The target is an SMI1 / KNR4 family protein from Planctomycetia: MAGELEILKQLVPPPEEPVCPDGDWRAIEAQLGIEFPGDYKRFIADYGSGSLQSFLHIWNYLTLPAEQDPKEIIQQITAEYEYDQAAGYEIDFVAYPEPGGLIPFASTDDGNYLNWRTAGAPDDWSVVAYDCGSGQLICAESVGMVACLCRLVQQENPFGNAFCNVDSFSPPITYRP

The starting antibody Fv, numbered sequentially along each chain: VH: EVQLVQSGAEVKKPGASVKVSCKASGYYFILFLMHWVRQAPGQGLEWMGRINALSETTNYAQKFQGRVTMTRDTSISTAYMELSRLRSDDTAVYYCAREKQDYWGQGTLVTVSS VL: QSVLTQPPSVSEAPRQRVTISCSGSSSNMGLYEFHWYQQLPGKAPKLLIYYRGKRPAGVSDRFSGSKSGTSASLAISGLQSEDEADYYCAASDRNNRYVVFGGGTKLTVL

Predicted complex (target, then binder):
């Protein structure tokens, strides 16, 4: 867990001047009715807002625009999964705010999402990818956000053949604010 | 309901620049890419490029590289496309289109004439 | 550079079925996602089919899409006079960095 962030920092150095690396986590956590995983908060503390490969955009919940309710944003993304389900794709999920509901933490330029499945304690939350093209939700083979990012930047797709192409994370690996 | 409302028609001289705006409503602007597509009179659709509204990262079609700039202002949910060094063959209707091109603006006619 | 080729026109009688082809110029377009649009005269294009044959809400099931290798097809069944329009295919890479449109096909319902 903590060791995975140190591995990630060796693979992709944090920015010298991270954007919004800290803030009032209690306020956003109270607003969402959850506690974020420790690896996510430590990731934001080191990296701030930004994107891997100018393609995988990490959501910093401290920086969402003040006029946008983060619950409504999560619900809008969940509606995309509900639409696929209603269209007949075999897609199973629990909708936030129910226990085990999906909360997104990253998006790609081709319309995919990475989510936490919020079942159990925050540090035990699994990662679930939405593949828009196939209408699938795929649970990662790894536990936790930082573990999944480590695998992605090493071109070891934890979602099998879904979510991203093998060349999405071709070196050099960059994180840009 | 999702709406993309573009700025009005423009008449330009060769060598000038044009900046077309696209104001989004009915969805969370930062969640989606914005594409720009143009259509010359009597011609087909031509992709110009796209911008990620969250990160402001862009990709442009090779034909427009060096002449096009795509930007956005998240505070007013508005995307912009600027095309410089206009020529008469840049006369076209310019569309913004949301990610997957599932919603399109009404189009902006840009006429370039001497 | 990738190119999508469509027939310039097709025609078919009312209530019949028509297909519109879209052929990719390079072998790596087998990895691309294909989309189809309808454009009525004087209107913005409307998405009919995206990705692996998905239809947006409000698009009739008379419209269907398929892909084989680097080529895609749009099928329209039960043709109606209101289907007369221009139809465009488009292809995008999985990273959505680049998009290309076909030249368009004018459909006439006789």
């Amino acid at each position: 867990m903590a060791g995975e962030l140190e591995i990630l920092k060796q693979l992709v150095p944090p920015p010298e001047e991270p954007v919004c690396p800290d803030g009032d986590w209690r306020a956003i956590e109270a607003q969402l009715g959850i506690e974020f995983p420790g690896d996510y908060k430590r990731f934001i503390a080191d990296y701030g807002s930004g994107s891997l490969q100018s393609f995988l955009h990490i959501w910093n919940y401290l920086t969402l625009p003040a006029e946008q309710d983060p619950k409504e944003i999560i619900q809008q993304i969940t509606a995309e999964y509900e639409y696929d389900q209603a269209a007949g794709y075999e897609i199973d999920f629990v909708a936030y705010p129910e226990p085990g509901g999906l909360i997104p933490f990253a998006s790609t330029d081709d319309g995919n999402y990475l989510n936490w499945r919020t079942a159990g304690a925050p540090d035990d939350w699994s990662v679930v990818a939405y593949d828009c093209g196939s209408g699938q939700l795929i649970c990662a083979e790894s536990v936790g956000m930082v573990a999944c990012l480590c695998r992605l930047v090493q071109q070891e797709n934890p979602f099998g053949n879904a979510f991203c192409n093998v060349d999405s994370f071709s070196p050099p690996i960059t994180y840009r604010p | 309901e999702v709406q993309l409302v573009q700025s009005g028609a423009e008449v330009k001289k060769p060598g000038a620049s044009v900046k077309v705006s696209c104001k989004a409503s009915g969805y969370y602007f930062i969640l989606f890419l914005m594409h720009w597509v143009r259509q010359a009179p009597g011609q087909g659709l031509e992709w110009m490029g796209r911008i990620n509204a969250l990160s402001e990262t862009t990709n442009y079609a090779q034909k427009f590289q060096g002449r096009v700039t795509m930007t956005r202002d998240t505070s007013i949910s508005t995307a912009y496309m600027e095309l410089s060094r206009l020529r008469s063959d840049d006369t076209a209707v310019y569309y913004c289109a949301r990610e997957k091109q599932d919603y399109w603006g009404q189009g902006t006619l840009v006429t370039v004439s001497s | 550079q990738s190119v999508l080729t469509q027939p310039p026109s097709v025609s078919e009688a009312p209530r019949q079925r028509v297909t519109i082809s879209c052929s990719g110029s390079s072998s790596n377009m087998g990895l691309y996602e294909f989309h189809w649009y309808q454009q009525l005269p004087g209107k913005a294009p409307k998405l009919l089919i995206y990705y692996r044959g998905k239809r947006p809400a409000g698009v009739s099931d008379r419209f269907s899409g398929s892909k084989s290798g680097t080529s895609a097809s749009l099928a329209i069944s039960g043709l109606q006079s209101e289907d007369e329009a221009d139809y465009y295919c488009a292809a995008s890479d999985r990273n959505n960095r680049y998009v290309v449109f076909g030249g368009g096909t004018k459909l006439t319902v006789l």

All structures and binding effects described here are computed predictions, not laboratory measurements.

## Step 1: heavy-chain Y27->N/L33->R

Y27 grazes target Q76, and L33 rests against target D109. The pair is predicted to destabilize the complex severely, so the starting design remains the template, the best design so far. The variant has no reliable binding pose. Arginine might seem a natural partner for aspartate, but neither substitution can be judged separately here.

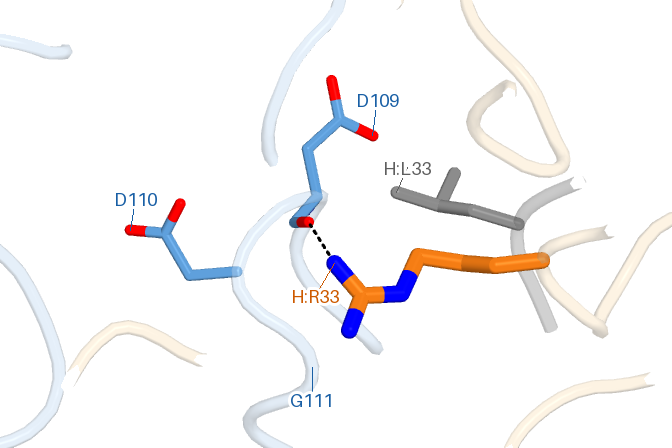
Heavy-chain L33->R near target D109, D110 and G111, with the old side chain gray, the new one orange and target residues blue. These views use one predicted model apiece and draw its polar contacts as dashes; the text goes by what most predictions agree on, which may be fewer bonds.

## Step 2: light-chain R52->S

R52, in CDR-L2, lies against target G133. Serine scores far below the template and is dropped. No dependable pose emerges; possibly its short side chain cannot cover the target loop as arginine does.

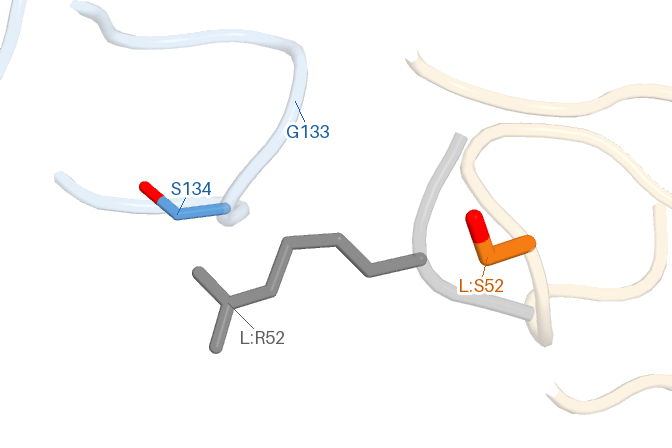
Light-chain R52->S, laid onto the earlier design's pose, beside target G133 and S134.

## Step 3: light-chain N95->Y

N95, in CDR-L3, touches target F55 and hydrogen-bonds to S168. Tyrosine is computed to be highly unfavorable, and the template stands. The pose is again uncertain, but a bulky ring may not fit where a small amide does.

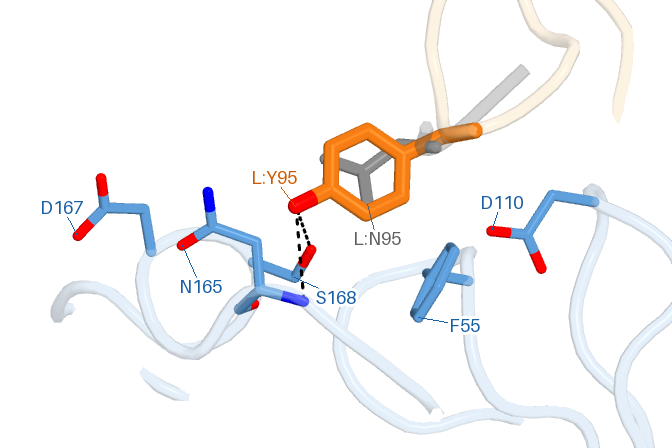
Light-chain N95->Y among target F55, D110, N165, D167 and S168.

## Step 4: heavy-chain F29->L/light-chain P56->A

Heavy-chain F29 makes no lasting target contact, and light-chain P56 only brushes target Y83. The variant is predicted to bind much more tightly and becomes the template.

Neither new residue adds a contact. Elsewhere, heavy-chain Y28 and K100 gain hydrogen bonds to the backbone of target D69 and G111, respectively, and heavy-chain F32 meets target E80. The loops may settle better, though the credit cannot be assigned to either substitution.

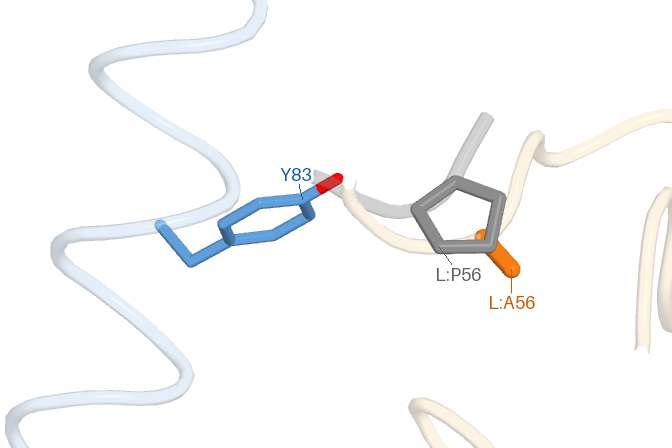
Light-chain P56->A next to target Y83.

## Step 5: light-chain G53->D

G53, in CDR-L2, has no persistent contact with the target. Aspartate is predicted to stabilize the complex and joins the template.

It makes no steady contact either, but the pose shifts. Heavy-chain L33 moves from target D109 to D110 and G111, and heavy-chain R50 trades its salt bridge with D109 for a backbone hydrogen bond. The benefit is probably indirect, perhaps because replacing glycine restrains the loop.

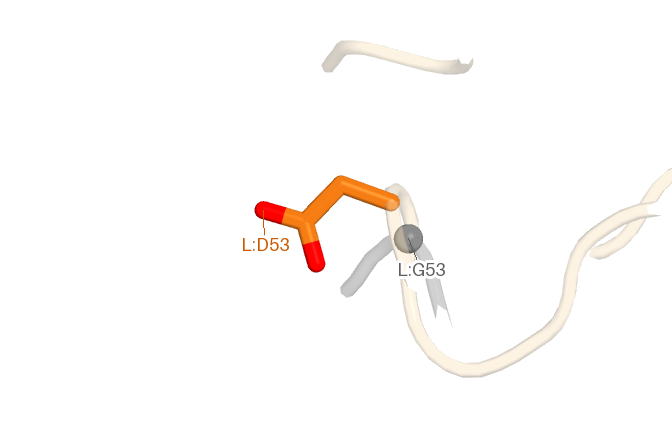
Light-chain G53->D, with the old binder laid onto the new pose and no target residue close enough to draw.

## Step 6: heavy-chain Y28->F

Y28, in CDR-H1, lies against target Q68, E72, I73 and Q76. It hydrogen-bonds to E72 and the backbone of E67 and D69, while its own backbone bonds to Q76. Phenylalanine scores below the template and is not kept.

The pose shifts, with the ring contacts and Q76 bond intact but the other three bonds gone. The missing hydroxyl is the likely cost.

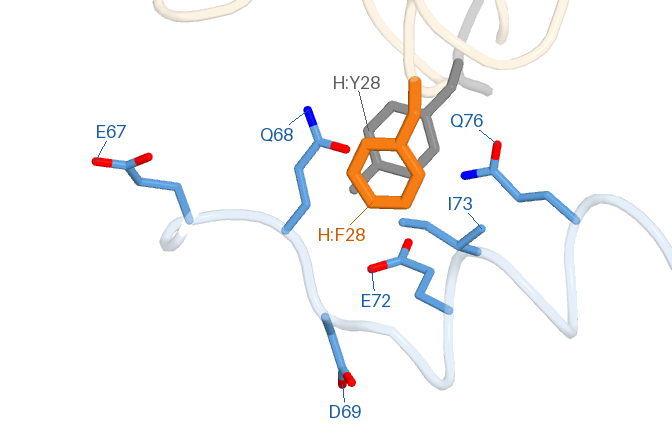
Heavy-chain Y28->F among target E67, Q68, D69, E72, I73 and Q76.

## Step 7: heavy-chain L31->I

L31 nestles among target W59, I73, Q76 and I77, and its backbone hydrogen-bonds to target Y113. With isoleucine the design is predicted to bind more weakly, so leucine stays.

The W59 contact passes to heavy-chain I30 as the pose shifts. Isoleucine branches closer to the backbone, which may fit this largely hydrophobic patch less well.

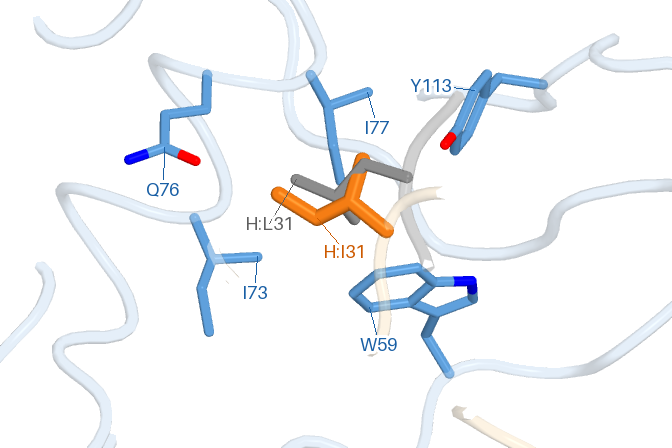
Heavy-chain L31->I with target W59, I73, Q76, I77 and Y113.

## Step 8: heavy-chain L31->Y

Tyrosine now replaces the same leucine, in its niche by target W59, I73 and I77. It is computed to be strongly unfavorable and is discarded.

Y31 keeps most contacts but loses target Q76, while heavy-chain N52 and E99 lose their close contacts with target D109 and C132. Together with isoleucine, this suggests the patch selects for shape as well as hydrophobicity.

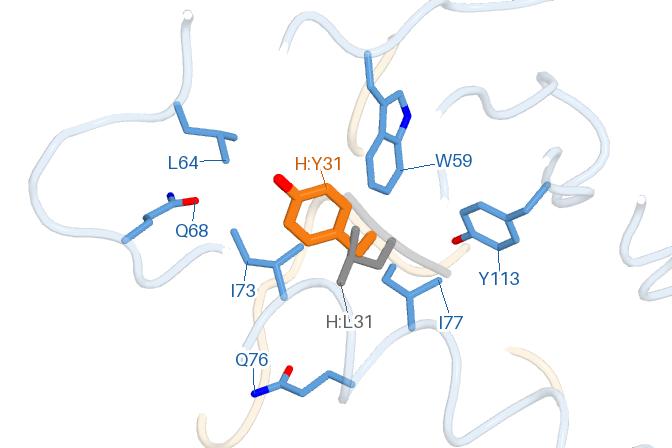
Heavy-chain L31->Y with target W59, L64, Q68, I73, Q76, I77 and Y113.

## Step 9: heavy-chain R50->G

R50, in CDR-H2, forms a salt bridge with target D110 and a hydrogen bond to the D109 backbone. Glycine is predicted to destabilize the complex, leaving the template unchanged.

Both interactions vanish, and in the shifted pose heavy-chain L33 leaves target D110 and G111. This acidic loop appears to favor a long, positively charged partner here.

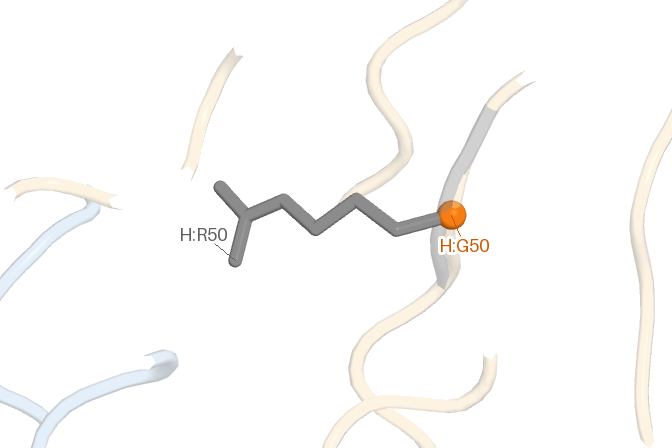
Heavy-chain R50->G, showing the old binder on the new pose, with no target residue within drawing range.

## Step 10: heavy-chain F32->N

F32 leans against target E80. The asparagine variant scores well below the template and is set aside.

N32 has no steady contact, the pose moves, and heavy-chain R98 and Q101 lose their salt bridge and hydrogen bond to E80. The ring may hold that glutamate in place for its polar partners.

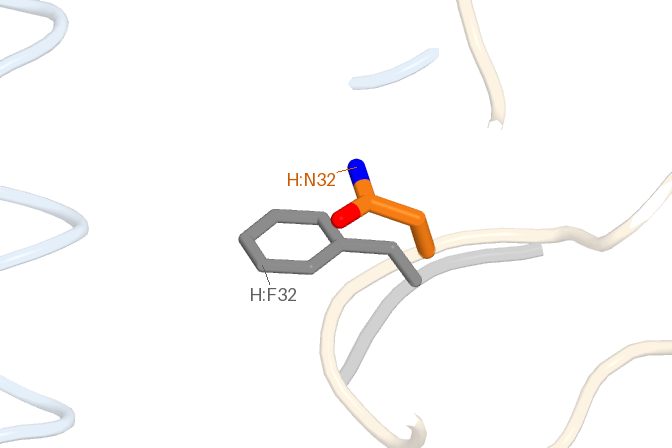
Heavy-chain F32->N, with the old binder overlaid on the new pose and no target residue near enough to show.

## Step 11: light-chain R94->S

In the template, R94 of CDR-L3 just reaches target N161. Serine leaves predicted binding about the same and is not adopted. The faint contact disappears, suggesting that it contributes little.

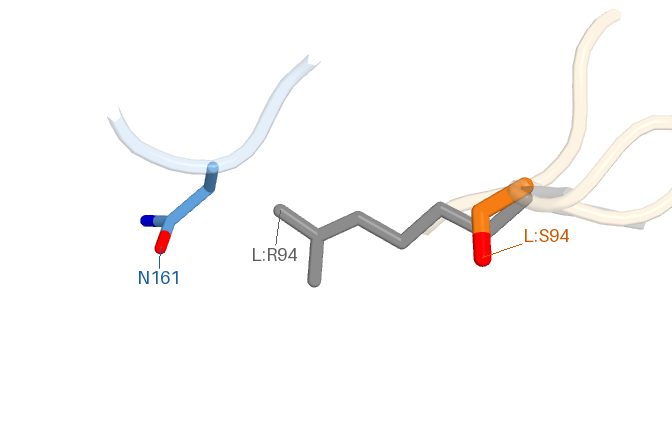
Light-chain R94->S near target N161.

## Step 12: heavy-chain Y28->R

Y28 combines ring contacts with hydrogen bonds across target E67 to Q76. Arginine is predicted to bind far more weakly, and tyrosine is retained.

R28 touches and hydrogen-bonds to target Q68 alone, forming no salt bridge despite the nearby acids. Heavy-chain L31 also loses target I73. A positive charge seems a poor replacement for a well-seated ring.

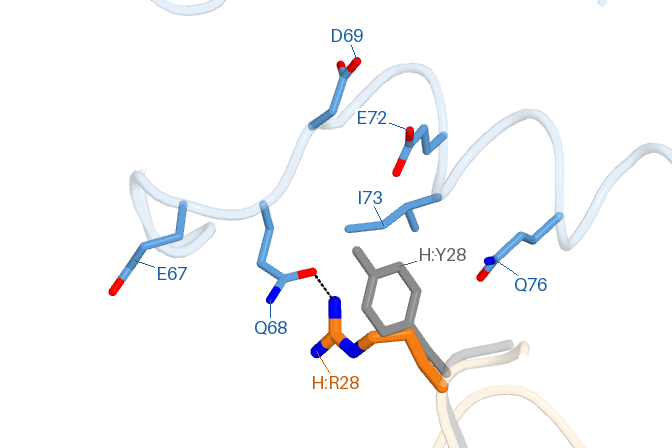
Heavy-chain Y28->R beside target E67, Q68, D69, E72, I73 and Q76.

## Step 13: heavy-chain L33->M/R50->T

L33 covers target D110 and G111, while R50 binds D110 and the D109 backbone. The combination is computed to be very unfavorable and is not carried forward.

In a shifted pose, M33 touches D109 instead and T50 makes no lasting contact. Losing the arginine probably contributes, as in step 9, but the two effects cannot be separated.

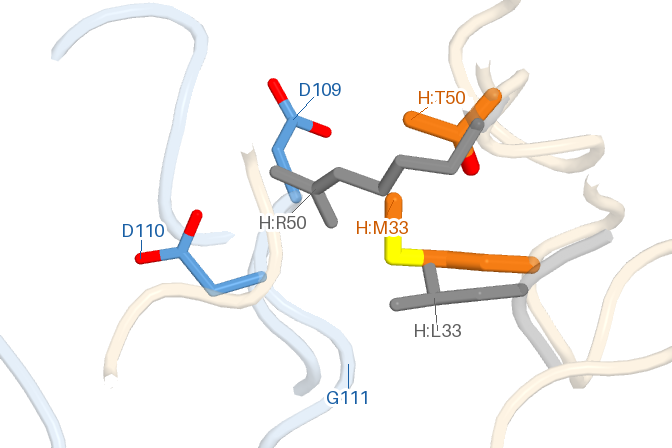
Heavy-chain L33->M/R50->T at target D109, D110 and G111.

## Step 14: heavy-chain L33->G

This time L33, against target D110 and G111, changes alone. Glycine scores far below the template, which keeps its leucine.

G33 offers no contact, the pose shifts, and heavy-chain R50 switches its salt bridge from target D110 to D109. Leucine may be the right size to seat this target loop, consistent with the poor predictions for the arginine and methionine variants, although both had a second substitution.

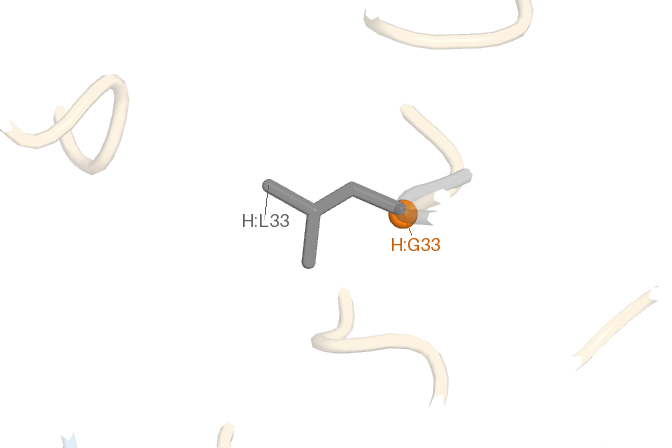
Heavy-chain L33->G, with the old binder placed on the new pose and no target residue close enough to appear.

## Step 15: heavy-chain E99->Q

E99, in CDR-H3, sits against target C132. Glutamine is predicted to bind more tightly and enters the template.

The contact is unchanged, so it does not explain the gain. Removing a negative charge while keeping the shape plausibly suits this acidic target surface.

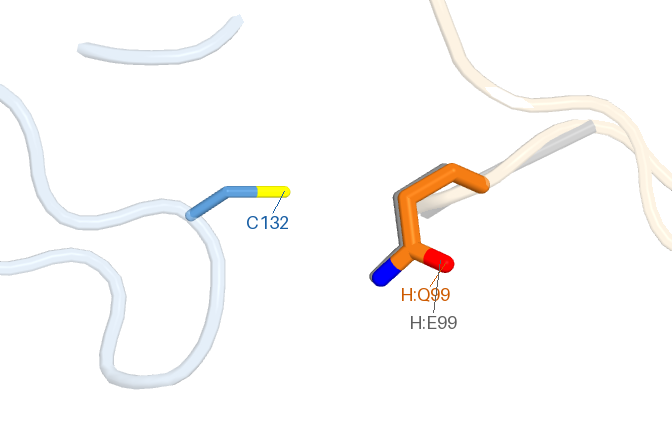
Heavy-chain E99->Q against target C132.

## Step 16: heavy-chain Y28->F/Q101->M

Y28 retains its contacts across target E67 to Q76, while Q101 touches target E80 and Y83 and hydrogen-bonds to E80. The pair scores about level with the template and is not taken up.

F28 again lacks the hydroxyl's bonds, and M101 has no steady contact. Heavy-chain K100 gains a salt bridge to target E80 but loses its bond to target Y130, and heavy-chain D102 comes near the like-charged E80. The new salt bridge might offset the losses, but Q101->M is never tested alone.

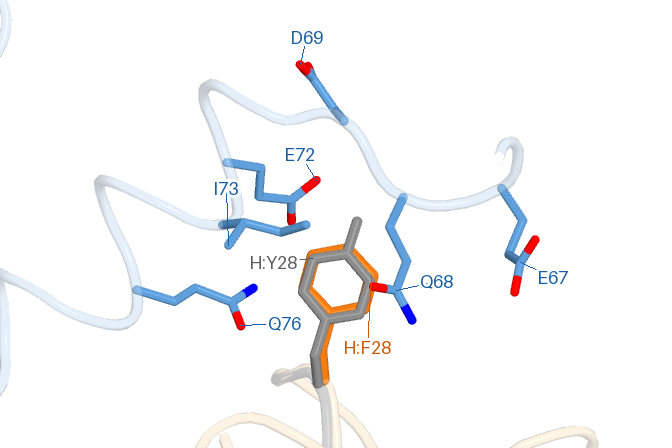
Heavy-chain Y28->F with target E67, Q68, D69, E72, I73 and Q76.

## The resulting design

The best design is the template from step 15, carrying heavy-chain F29->L/E99->Q and light-chain G53->D/P56->A. It is predicted to bind much more tightly than the start, with a confidently modelled interface.

Its sequence: VH: EVQLVQSGAEVKKPGASVKVSCKASGYYLILFLMHWVRQAPGQGLEWMGRINALSETTNYAQKFQGRVTMTRDTSISTAYMELSRLRSDDTAVYYCARQKQDYWGQGTLVTVSS VL: QSVLTQPPSVSEAPRQRVTISCSGSSSNMGLYEFHWYQQLPGKAPKLLIYYRDKRAAGVSDRFSGSKSGTSASLAISGLQSEDEADYYCAASDRNNRYVVFGGGTKLTVL

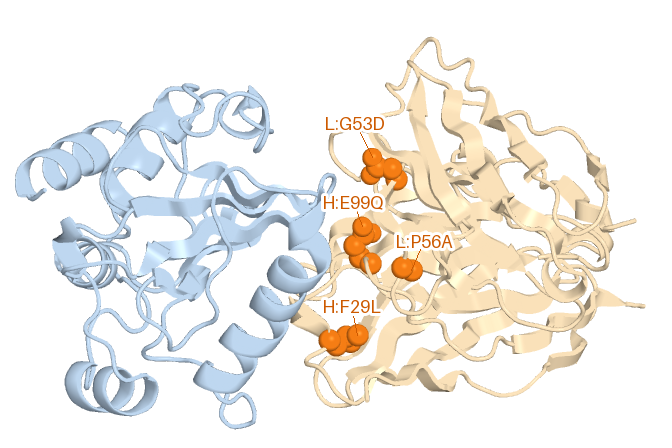
The whole final complex, with the target pale blue, the binder pale orange and side chains that differ from the start as orange spheres.

## What this target wants

The predictions favor an intact heavy-chain CDR-H1 face: tyrosine at 28 for ring contacts and hydrogen bonds, leucine at 31 for the target's W59, I73 and I77 patch, phenylalanine at 32 against target E80, and leucine at 33 against target D110 and G111.

For the target's acids, they favor heavy-chain R50 opposite D110 and neutral glutamine over glutamate at heavy-chain 99. Heavy-chain R98 and K100 also form modelled salt bridges, to target E80 and D84, but are untested. Away from the main contacts, light-chain D53 and the pairing of heavy-chain L29 with light-chain A56 are favored, probably for their effect on loop shape.

The predictions argue against shrinking heavy-chain 32, 33 or 50, reshaping heavy-chain 31, or placing arginine at heavy-chain 28 merely because acids lie nearby. On the starting design they also disfavor serine at light-chain 52 and tyrosine at light-chain 95, whereas light-chain 94 later tolerates serine.